Client: My nanobody's target is the roadblock-type dynein light chain of Cryptococcus neoformans var. grubii.

Target: MQSAPEVETTLARLSTYRNIRGVMVLTRTRHTADTSNTSDTAVLQTTGTVFEGDGGKRYASAVESIVGGVTKALKECDESDEPKFMRIRTKKHELIITPDDKYVLVVLQDPGQ

Starting design: QVQLQESGGGLVQPGGSLRLSCAASGDFDSVLAVGWYRQAPGHQRELVAVKILLRKPDYTESVKGRFTISRDNARKMVYLQMNSLKPEDTAVYYCNADSTIPSSSRSDDYDYWGQGTQVTVSS

How does it sit?

Consultant: All structures and binding changes here are computed, not measured, and numbering is sequential along each chain. CDR1 meets target R13 and Y17, with L32 against target F85 and I96. CDR2 lays L53 and L54 against target L105, while CDR3 follows the strands carrying target R87, R89 and Q109.

Client: What do T100I, S107N and Y110Q do in CDR3?

Consultant: Computed binding stays about level. I100 gains nonpolar contact with target I96 and V107, but the other swaps lose hydrogen bonds to target R89 and E94. These may cancel out.

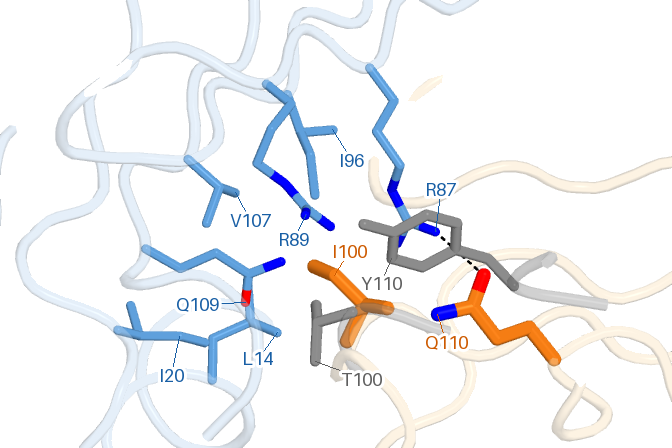
T100I and Y110Q near target I96, V107 and R87, with old side chains gray, new ones orange and target residues blue. These views use one predicted model apiece and draw its polar contacts as dashes; the text counts only contacts that most of the models share.

Client: And L32R with Y110E?

Consultant: That variant is predicted to bind much worse, with no reliable placement. Arginine brings charge to the greasy target F85 and I96, and glutamate could repel target E94.

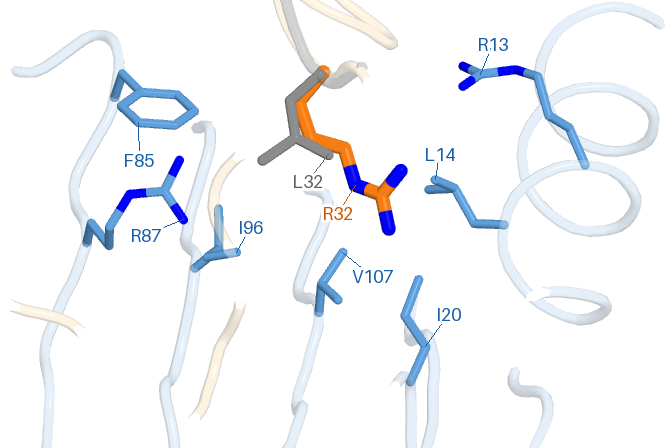
L32R overlaid on the parent's pose, near target F85 and I96.

Client: What about L53N, L54Y and S99D?

Consultant: Computed binding drops sharply, and the pose is uncertain. Both CDR2 leucines touch target L105 in the parent sequence, so added polarity or bulk may fit poorly there.

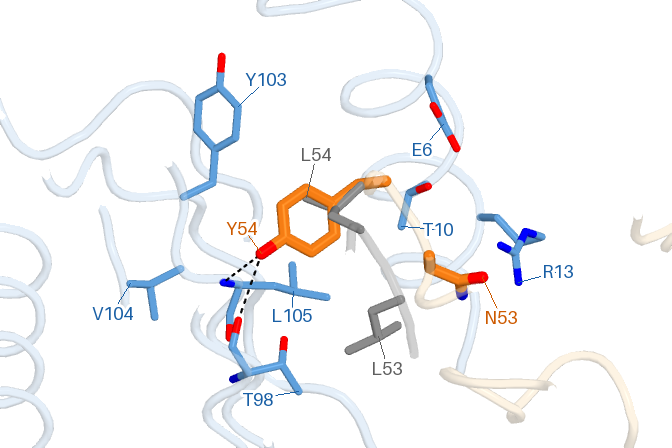
L53N and L54Y near target T10, T98 and L105.

Client: L54S with R55D?

Consultant: The predicted effect is negative, without a dependable pose. Serine gives up leucine's nonpolar surface, and aspartate could turn a salt bridge with target D100 into repulsion.

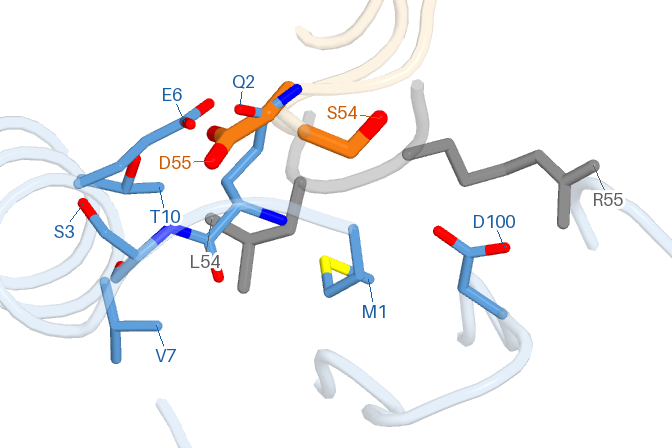
L54S and R55D overlaid on the parent's pose, near target V7 and D100.

Client: K56D with S99D?

Consultant: Predicted binding hardly changes. D56 stays beside target M1, adding a hydrogen bond. D99 keeps the bond to target R87, which uses the binder's backbone and so may survive a side-chain change.

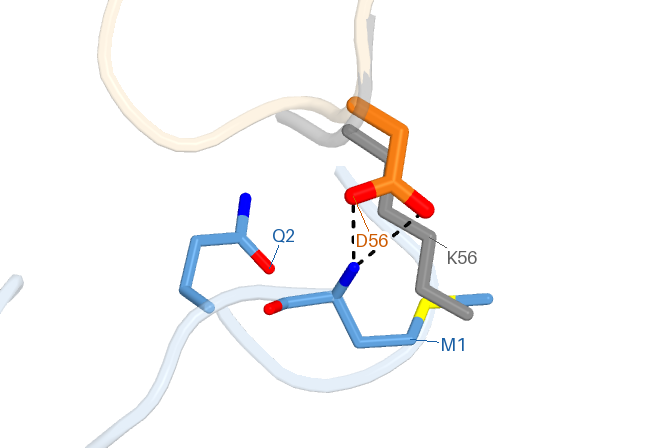
K56D beside target M1 and Q2.

Client: How do V31D and T100E fare?

Consultant: They are expected to reduce affinity greatly, and no trustworthy pose emerges. The original residues bond through their backbones to target R13 and Q109. The new charges may sit badly beside nonpolar target L14 and I96.

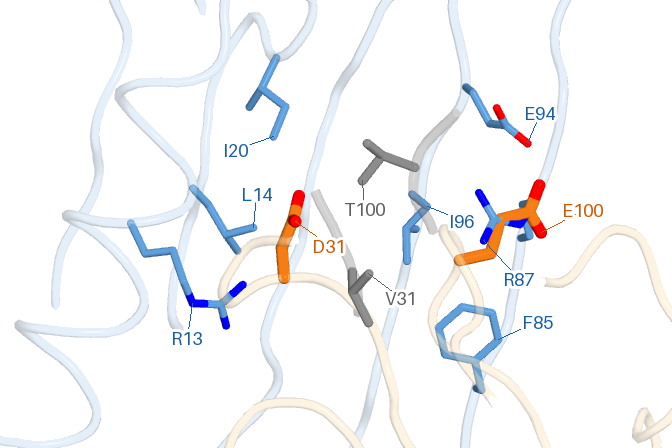
V31D and T100E overlaid on the parent's pose, near target R13, L14 and I96.

Client: V31K, P57L and I101R?

Consultant: This variant is predicted to bind far worse, its position unresolved. Lysine might repel target R13. Binder P57 and I101 have no lasting contacts, though losing proline could loosen CDR2.

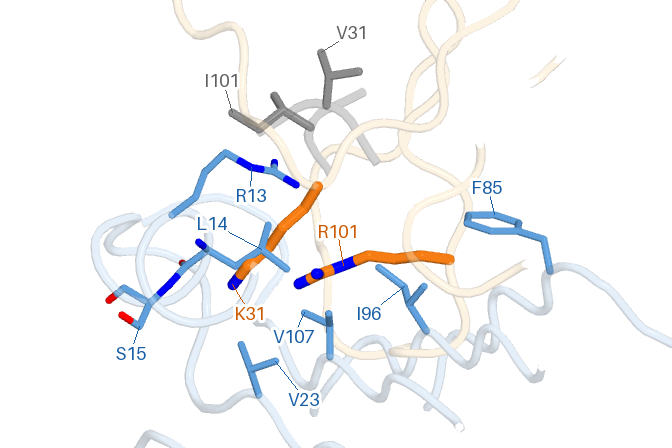
V31K and I101R overlaid on the parent's pose, near target R13, L14 and F85.

Client: L53Y with I101F?

Consultant: Computed binding falls steeply, with no settled pose. Tyrosine may crowd leucine's place against target T98 and L105, but the phenylalanine could also contribute.

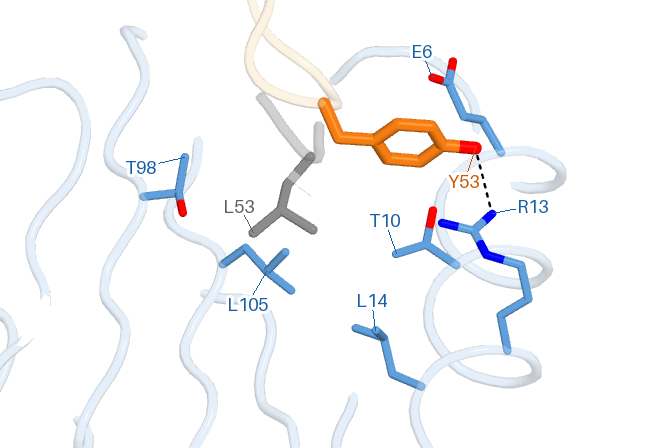
L53Y near target T98 and L105.

Client: D98G, S99T and Y110F?

Consultant: The predicted effect is strongly negative, and the placement doubtful. Glycine cannot form the salt bridge to target R87, and phenylalanine lacks the hydroxyl for bonding to target R89 and E94. The three effects cannot be separated.

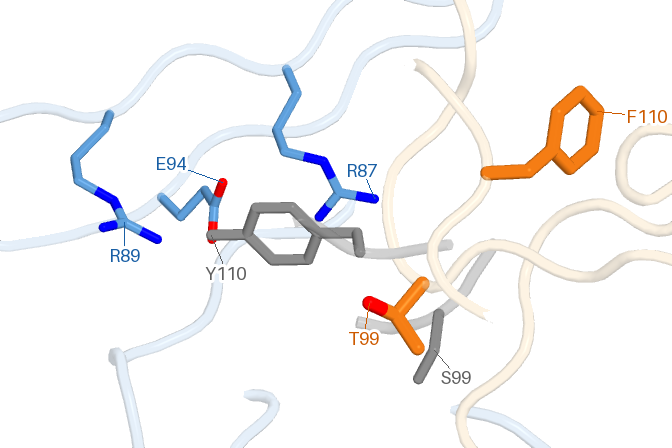
S99T and Y110F overlaid on the parent's pose, near target R87, R89 and E94.

Client: R55G with T100I?

Consultant: This pair is expected to enhance affinity, and the variant becomes the parent sequence. Glycine gives up the salt bridge to target D100 but removes a positive charge beside target K84. I100 nestles against target Y17 and I20, keeping its backbone bond to Q109. Less repulsion and more nonpolar contact may both help.

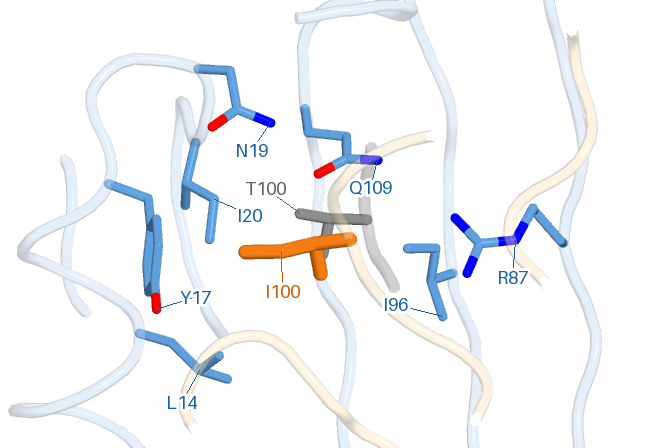
T100I near target Y17, I20 and Q109.

Client: From there, L54I, I100L and S104R?

Consultant: Computed binding goes down, with no clear pose. L54 fits against target V7, V25, Y103 and L105, and I100 against target Y17 and I20. Changed branching could disturb either fit; binder S104 has no regular partner.

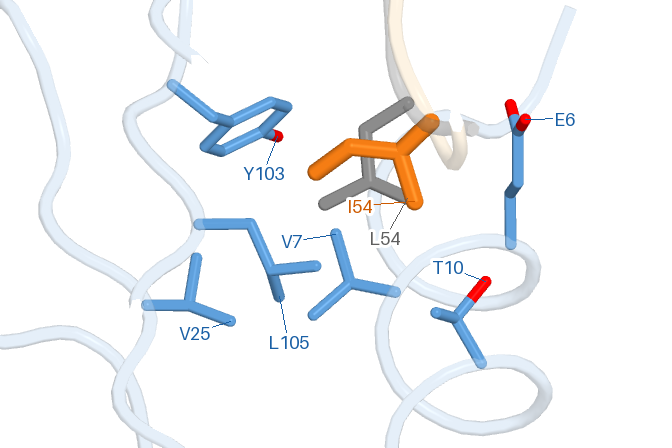
L54I near target V25, Y103 and L105.

Client: What about L54I with A33M and R106Y?

Consultant: That combination is predicted to bind better and becomes the parent sequence, so isoleucine is acceptable at 54 in this setting. Methionine offers target F85 more surface than alanine. However, I54 retains only target Y103, Y106 makes no steady contact, and D98 loses its salt bridge to target R87, so contacts explain the gain poorly.

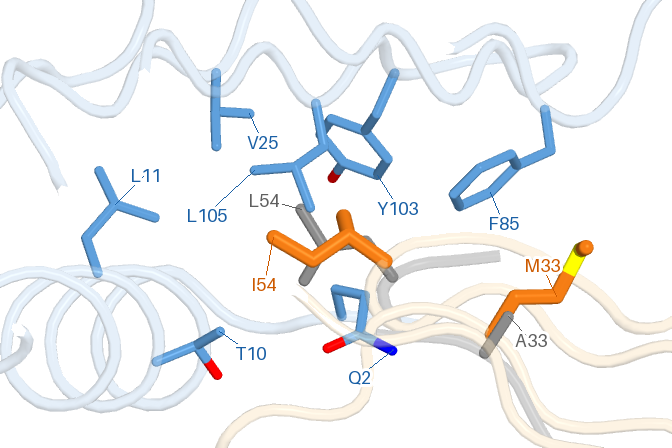
A33M and L54I near target F85, Y103 and L105.

Client: D27N with I101L?

Consultant: The predicted effect is roughly neutral. Both positions still touch target Y17, although binder residues 27 and 30 lose their hydrogen bonds to it.

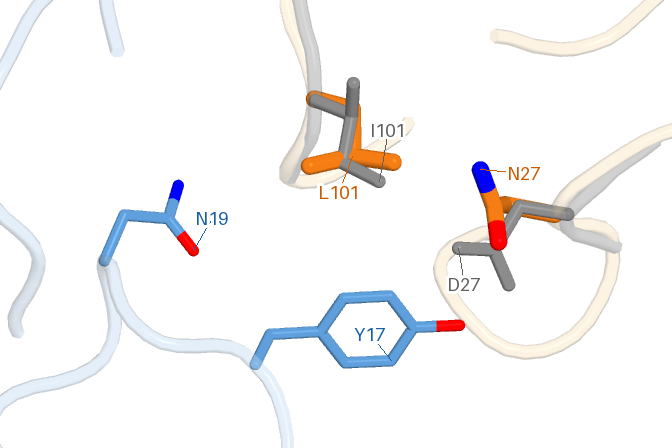
D27N and I101L near target Y17 and N19.

Client: D29E with D98Y?

Consultant: Expected affinity falls a long way. E29 still meets target R13, and Y98 adds target I96 to its F85 contact. But S99 loses its backbone bond to target R87, and D108 nears the like-charged target E94, suggesting that CDR3 is displaced.

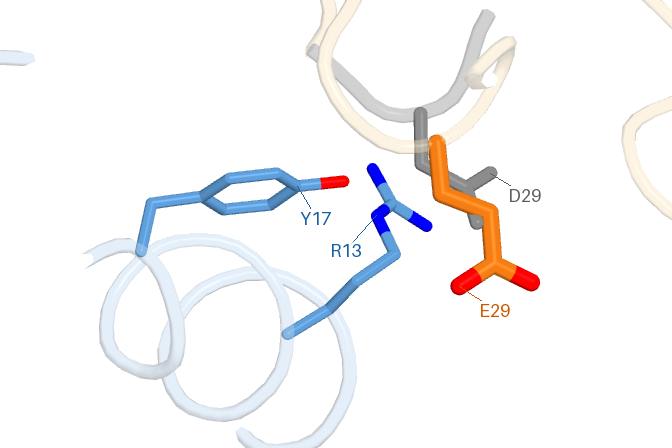
D29E near target R13 and Y17.

Client: S30D with D98E?

Consultant: These are predicted to bind much worse. D30 loses serine's backbone bond to target Y17, E98 stays on target F85, and I52 and D58 no longer rest against target K84. Small shifts across the interface may add up.

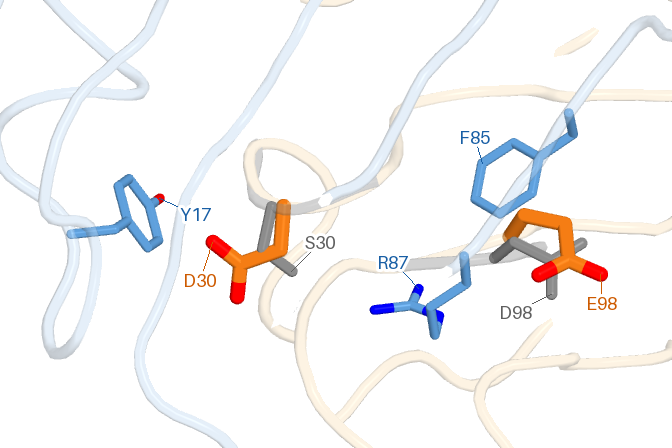
S30D and D98E near target Y17, F85 and R87.

Client: L32Y with D108E?

Consultant: Computed binding goes far down, and no pose is convincing. Tyrosine may be too large for leucine's space between target L14 and I96, while the longer acid could upset the salt bridge with target R89.

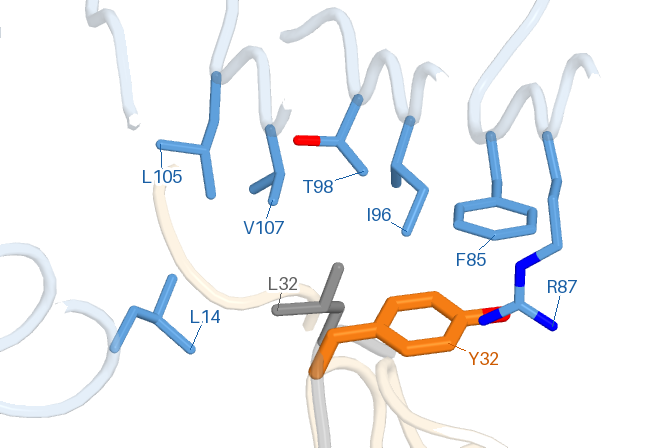
L32Y among target L14, F85 and I96.

Client: I101L with S103R?

Consultant: The predicted effect is positive, making this the parent sequence. Leucine touches target Y17 as isoleucine does, and binder residue 103 has no stable contact either way, so the contacts leave the gain unexplained.

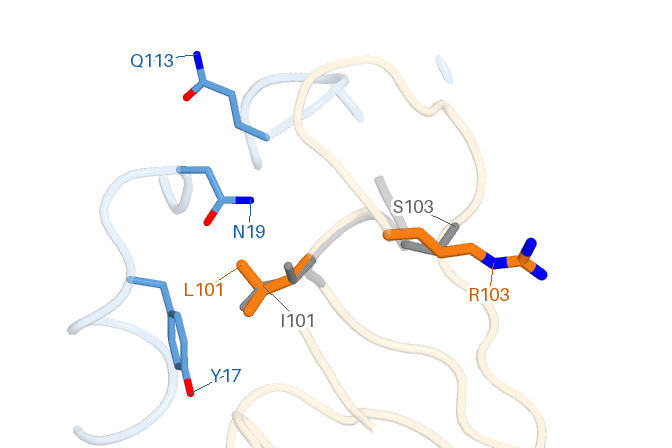
I101L and S103R near target Y17, N19 and Q113.

Client: D29R with P102L?

Consultant: They are expected to reduce affinity. Arginine replaces a salt bridge to target R13 with like charges side by side. Binder residue 102 moves from target Q113 to Y17, and I100 loses its backbone bonds to target N19 and Q109. Either swap could be responsible.

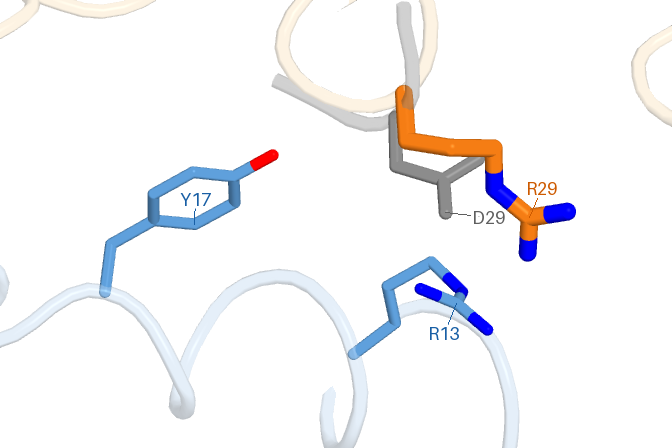
D29R near target R13 and Y17.

Client: Which design comes out best?

Consultant: The one carrying A33M, L54I, R55G, T100I, I101L, S103R and R106Y. It is predicted to bind far better than the start, with moderate confidence in its interface.

Final design: QVQLQESGGGLVQPGGSLRLSCAASGDFDSVLMVGWYRQAPGHQRELVAVKILIGKPDYTESVKGRFTISRDNARKMVYLQMNSLKPEDTAVYYCNADSILPRSSYSDDYDYWGQGTQVTVSS

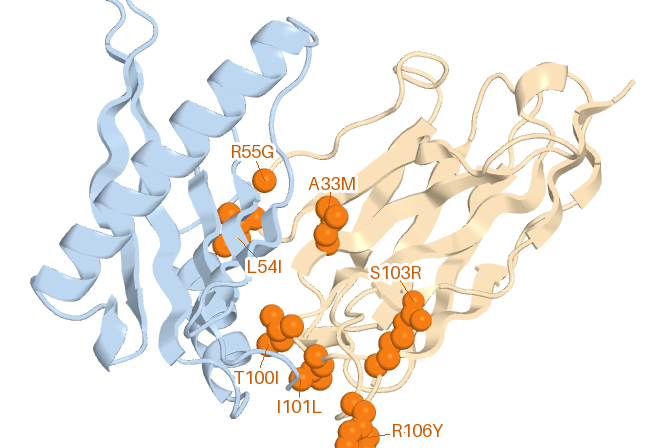
The final complex, with the target pale blue, the binder pale orange and changed side chains as orange spheres.

Client: So what does this target want?

Consultant: The predictions favor mid-sized nonpolar side chains at the center: L32 and M33 on target F85, L53 and I54 by target L105, and I100 and L101 on target Y17. Around them, they favor acids at binder 29, 58 and 108, facing target R13, K84 and R89, along with backbone bonds from S99 and I100. Glycine is accommodated at binder 55.

They disfavor variants with tyrosine or polar residues at binder 32 and 53, charge at 31 or 100, arginine at 29, or a replacement for D98. Since every variant combines swaps, these preferences remain inferences.